# Designing a minibinder for a Bacillaceae replication-relaxation family protein

Target sequence: MKKRDLLLLEALEKFRCLSRDQIVSLFFSNLKNPISNCNTVLKRLRDRGYIDVSTDFQPYVYFPKPNTIKKDSMKIPHFLKIVDVYEAFREYQEPTVFTVEPKYIKGLAEPDICCVWLGIPLLVEIQRTRYSLKVFQSKIELYEKLYSSQILLQEPWQNPEQLIHPYVLLISEHRYEINSQLPILQYQNIEQFIGQMAAKYDLKKQISNRTEKTIKTKIEQGRR

Starting binder: MDSYNSEKYVKNLQFTILALMYYAKGDKKKAKKILKDLLKEVDSKDKLYKEISSLYKSYIKKK

All structures and binding outcomes here are computed, so they are plausible estimates rather than measurements.

## V10->I/L13->E

What is the predicted outcome of V10->I/L13->E? A large reduction in binding, with no reliable pose. In the binder's first helix, V10 only grazes target L185, while L13 rests against target Y167, P183 and L185. Burying glutamate's charge in that hydrophobic patch is the likelier problem, though the substitutions are not tested separately.

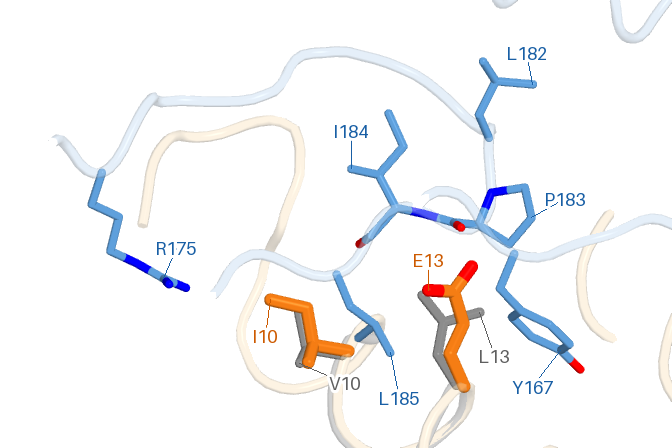
V10->I/L13->E laid onto the earlier pose near target Y167, P183 and L185, with old side chains gray, new ones orange and target residues blue. The close-ups each come from a single predicted structure, whose polar contacts are dashed; some don't hold up in repeat predictions, and the text doesn't count them.

## K25->W

Does K25->W enhance binding? No, predicted binding is diminished. Binder K25, in the first helix, lies against target Y201. With tryptophan the binder docks differently, and this residue meets target Y147, H165 and P183 instead. The bulky ring may suit the original site poorly.

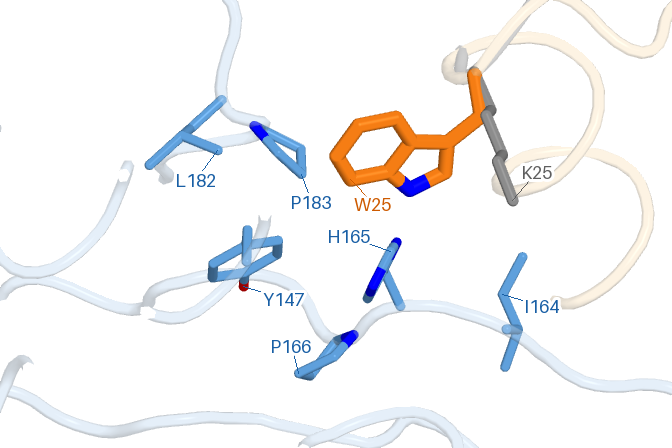
K25->W near target Y147, H165 and P183, with the old binder laid onto the new pose.

## Y22->I

Would swapping the baseline for Y22->I improve our binder? No, it is a predicted setback. Binder Y22, also in the first helix, touches target Y201 and hydrogen-bonds to the backbone of target K200. Isoleucine keeps only the Y201 contact, and the pose shifts, taking binder L13 off target P183. A side chain branched so near the backbone may fit awkwardly here.

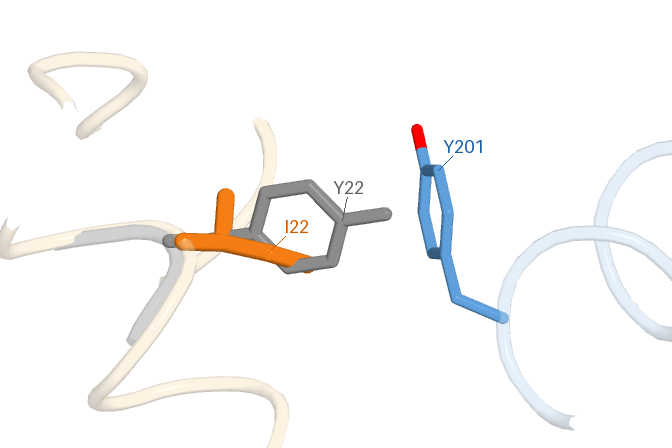
Y22->I beside target Y201, with the old binder laid onto the new pose.

## M21->L

Can you tell me whether M21->L gains or loses affinity? It is predicted to lose a great deal, and no dependable pose emerges. From the first helix, binder M21 reaches among target L118, I120, M197 and Y201. Leucine is also hydrophobic, but this site probably needs methionine's reach and flexibility.

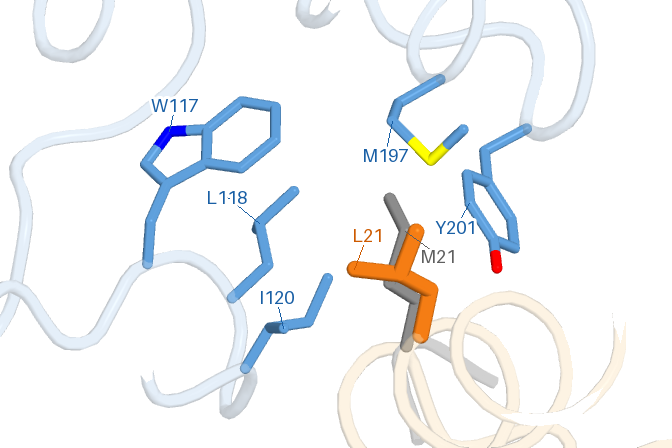
M21->L among target W117, L118, I120, M197 and Y201.

## D2->A/T16->Y

Does D2->A/T16->Y make the association less stable? Yes, far less in the prediction, which cannot place the binder reliably. Binder D2, in the opening loop, has no lasting target contact, and T16, in the first helix, just brushes target Y167. A large tyrosine might crowd that spot, but either substitution could contribute.

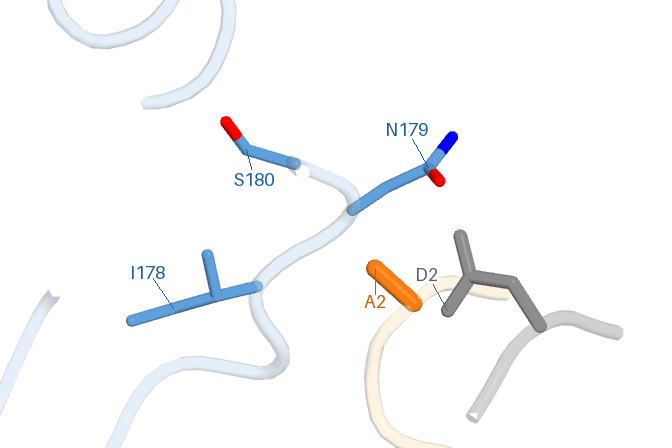
D2->A near target I178, N179 and S180.

## V10->Q/L55->F

Following V10->Q/L55->F, how does the binder compare with the baseline? It is predicted to bind better and becomes the new baseline. Where valine hardly reached target L185, binder Q10 lies against it and hydrogen-bonds to the backbone of target I184 and Q186. Glutamine's amide is well suited to a strand's free backbone groups. In the binder's third helix, L55 touched target Q162 and I164, while F55 keeps only Q162. This trial alone cannot divide the credit.

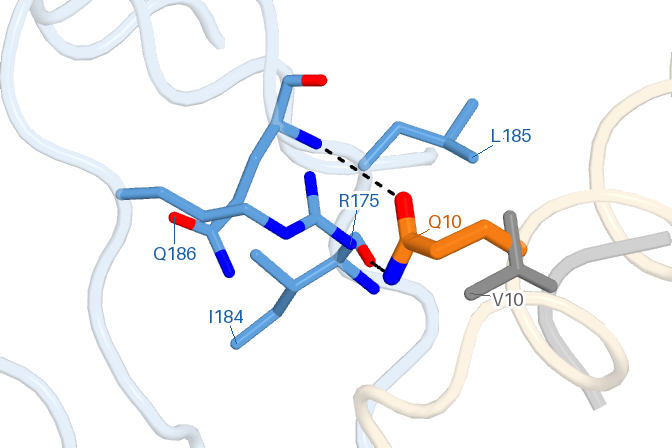
V10->Q beside target I184, L185 and Q186.

## I17->F

What does I17->F do to predicted binding? It reduces it sharply. Binder I17, in the first helix, sits against target I120, Y167 and M197. Phenylalanine also reaches target L122, L185 and F193, but binder Q14 loses its packing with target Q196 and M197, and binder M21 leaves target W117. The ring may wedge its neighbors away, so touching more residues need not mean fitting better.

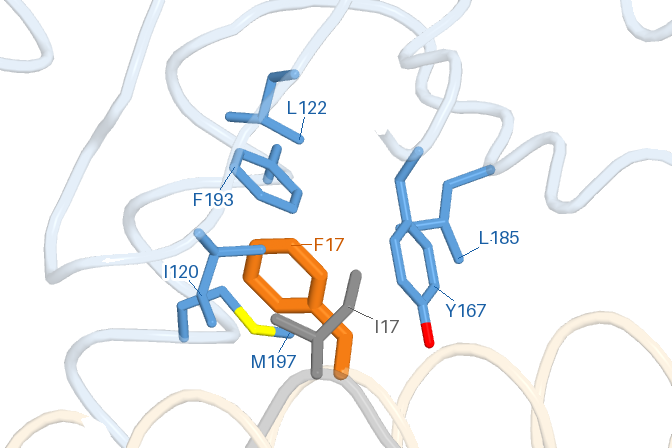
I17->F among target I120, L122, Y167, L185, F193 and M197.

## K50->Q/S58->K

Is binding enhanced by K50->Q/S58->K? Yes, in the prediction, and both substitutions join the baseline. Neither of these third-helix positions holds a steady target contact before or after, and binder N5 even loses touch with target E177. The contacts do not explain the gain.

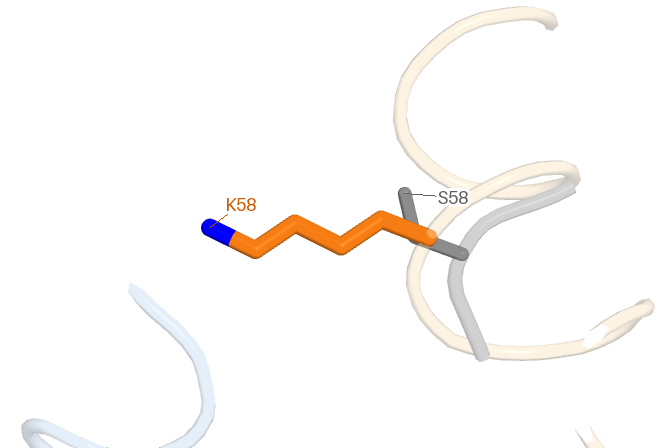
S58->K, with no target residue close enough to draw.

## F55->L

Would F55->L, restoring the original leucine, be an improvement? No, the prediction is a setback. Binder F55 rests on target Q162, whereas leucine now makes no lasting contact. Binder M21 also loses target W117, and binder Y59 loses target E161. The broad ring probably helps seat the third helix against this target loop, and may well have contributed to the earlier gain with Q10.

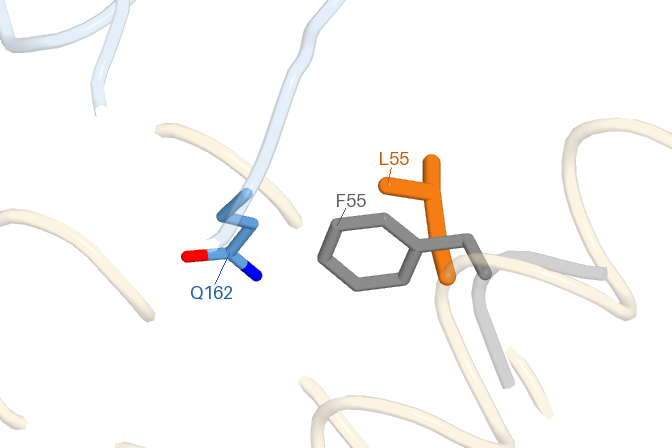
F55->L beside target Q162.

## Q14->F

And Q14->F, does it gain or lose affinity? It gains predicted affinity and is carried forward. Binder Q14, in the first helix, hydrogen-bonds to target Y187 and Q196 and touches M197. Phenylalanine gives up those bonds to lie against target Q196, M197 and K200, while binder I17 gains target L185 and binder L18 gains target M197. Covering the nonpolar parts of this target helix seems worth more than polar bonds that water can also supply.

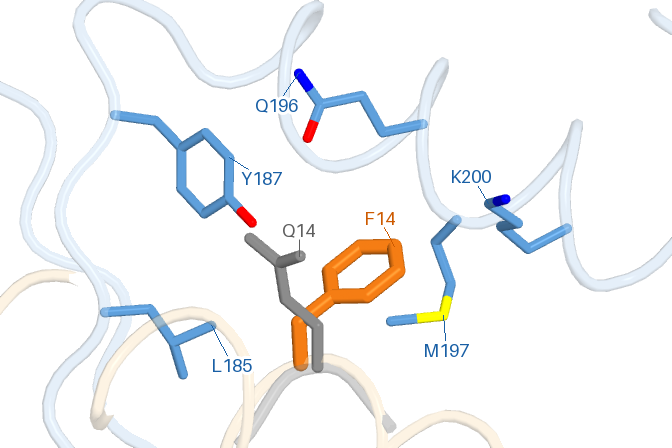
Q14->F near target Y187, Q196, M197 and K200.

## D2->K/Y22->L

Does D2->K/Y22->L destabilize the association? No, predicted stability is about the same, and the baseline stays. Binder K2 skims target I178 and N179, where aspartate had no steady contact. Binder L22 still touches target Y201 but lacks tyrosine's bond to the K200 backbone. That bond may be dispensable, unless K2 or a new hydrogen bond from binder S3 to target E177 compensates.

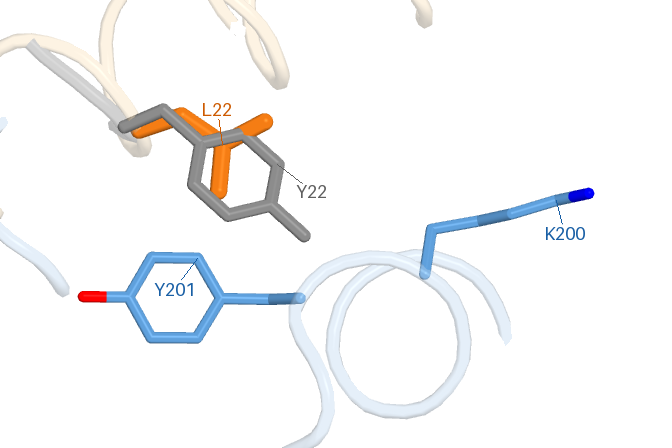
Y22->L beside target K200 and Y201.

## L18->I/Y22->D

With L18->I/Y22->D, how does binding compare with the baseline? It is predicted to be far worse. Binder I18 keeps leucine's contacts with target M197, K200 and Y201, and adds a backbone hydrogen bond to Y201. Binder D22 also bonds to Y201, replacing tyrosine's bond to K200. Yet binder F14, I17 and L20 lose target K200, L185 and I120, respectively. Both new residues favor helices less than the old ones, so either could unsettle the packing.

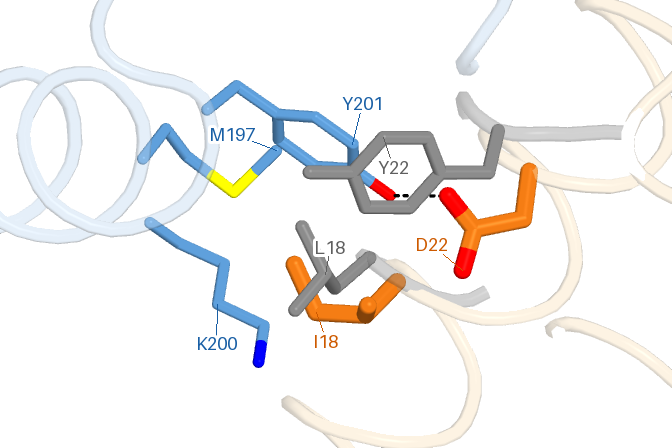
L18->I/Y22->D beside target M197, K200 and Y201.

## K62->S

What is the outcome of K62->S? No meaningful shift in predicted binding, so the baseline keeps lysine. In the binder's closing loop, neither K62 nor its replacement holds on to the target, which probably explains the indifference.

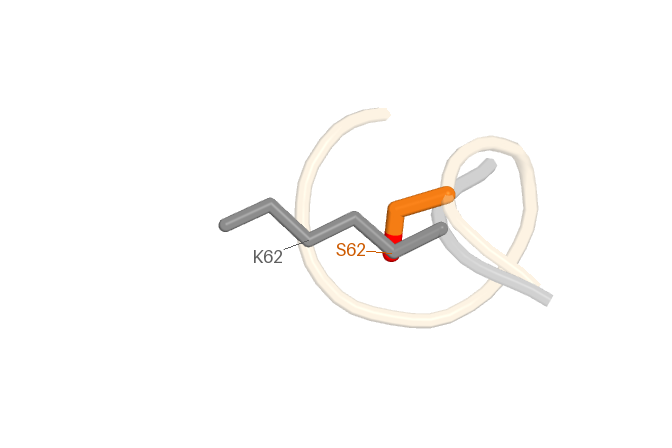
K62->S, with no target residue near enough to show.

## I17->P/L18->V

Does I17->P/L18->V enhance binding? No, predicted binding is greatly diminished, with no trustworthy pose. Binder I17 contacts target Y167, L185 and M197, and binder L18 contacts target M197, K200 and Y201. Proline lacks the backbone NH that a helix needs, and valine is shorter than leucine, so both helix shape and packing may suffer.

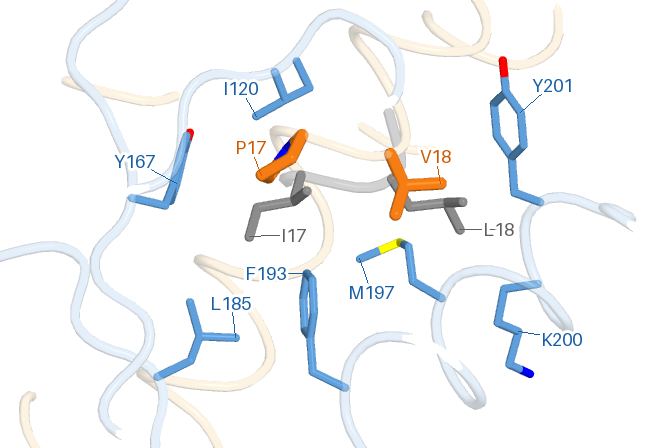
I17->P/L18->V laid onto the earlier pose near target Y167, L185, M197, K200 and Y201.

## D2->N/K25->V

Would trading the baseline for D2->N/K25->V help? No, it is predicted to set us back. Binder position 2 remains without a steady contact. Binder V25 touches target Y201 as lysine did, but binder L18 loses Y201 and binder L20 loses target I120. Lysine's long, flexible chain may suit this spot better than either valine or tryptophan, although N2 could share the blame.

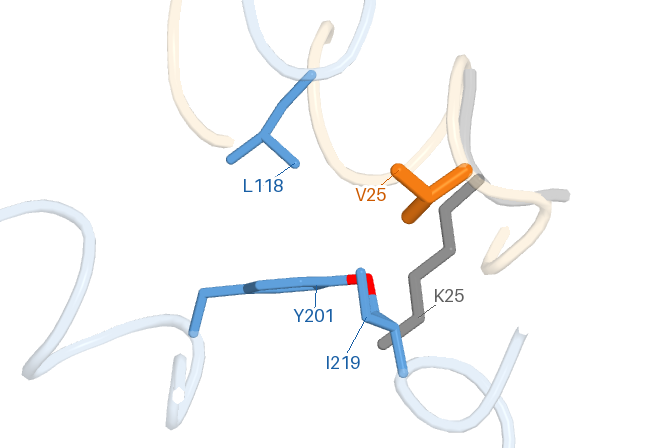
K25->V near target L118, Y201 and I219.

## L13->M/M21->W

Can you say whether L13->M/M21->W gains or loses affinity? It loses heavily in the prediction, and no reliable pose is found. Binder L13 covers target Y167, P183, I184 and L185, while binder M21 nestles among target W117, L118, I120, M197 and Y201. Tryptophan may be too bulky for a site that did not accept leucine either, though the effect of M13 is unknown.

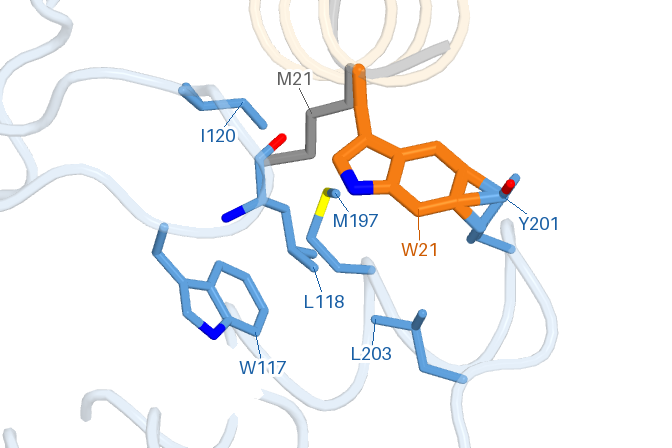
M21->W among target W117, L118, I120, M197 and Y201.

## K32->I

Does K32->I make the complex less stable? No, predicted stability is about the same, and the substitution is not kept. Binder position 32, in the second helix, has no steady target contact with either side chain. A salt bridge appears between binder E7 and target R175, as does a hydrogen bond from binder N5 to the target I184 backbone, without a net benefit.

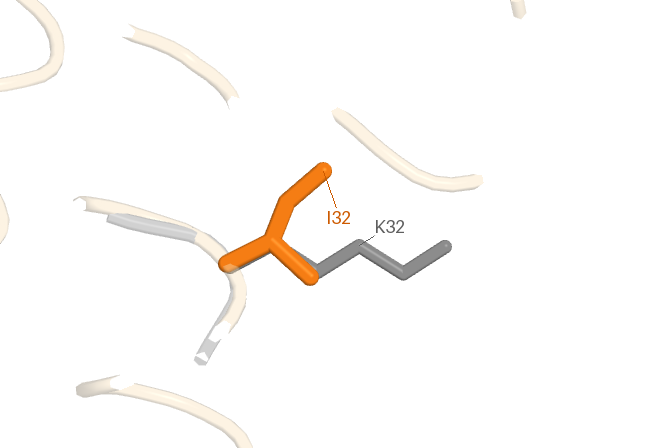
K32->I, with no target residue close enough to draw.

## The final design

The best design carries V10->Q/Q14->F/K50->Q/L55->F/S58->K. It has a confidently modelled interface and is predicted to bind far better than the starting binder.

Final sequence: MDSYNSEKYQKNLFFTILALMYYAKGDKKKAKKILKDLLKEVDSKDKLYQEISSFYKKYIKKK

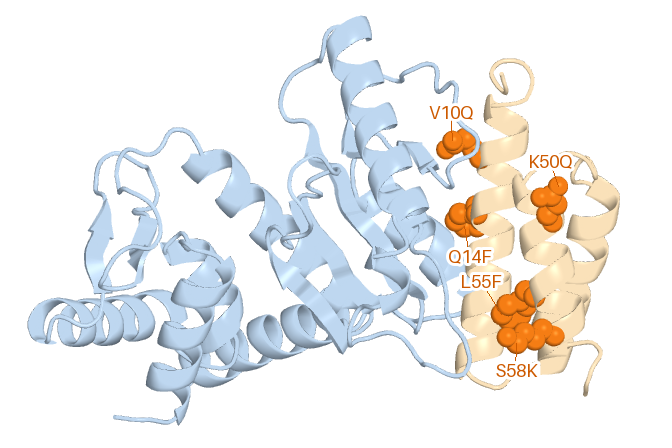
The final complex, with the target pale blue, the binder pale orange and the side chains that differ from the start as orange spheres.

## What does this target want from a binder?

The predictions favor an intact first helix presenting hydrophobic side chains of the right shape. Binder L13 and I17 cover target Y167 and L185, flexible M21 reaches the site around target I120 and M197, and F14 and L18 lie along target M197 and K200.

Around that core, they favor tyrosine, or possibly leucine, at binder position 22 and lysine at 25, both against target Y201, and an aromatic ring at 55 against target Q162. Binder Q10 supplies hydrogen bonds to the target's strand backbone, though its benefit is never isolated. Q50/K58 helps as a pair for unclear reasons, while positions 32 and 62 tolerate the substitutions tried.

The predictions argue against phenylalanine at 17, leucine at 21, isoleucine at 22 and tryptophan at 25. Less certainly, because they come in pairs, they also warn against a charge at 13, bulk at 16 or 21, proline at 17, isoleucine or valine at 18, aspartate at 22 and valine at 25.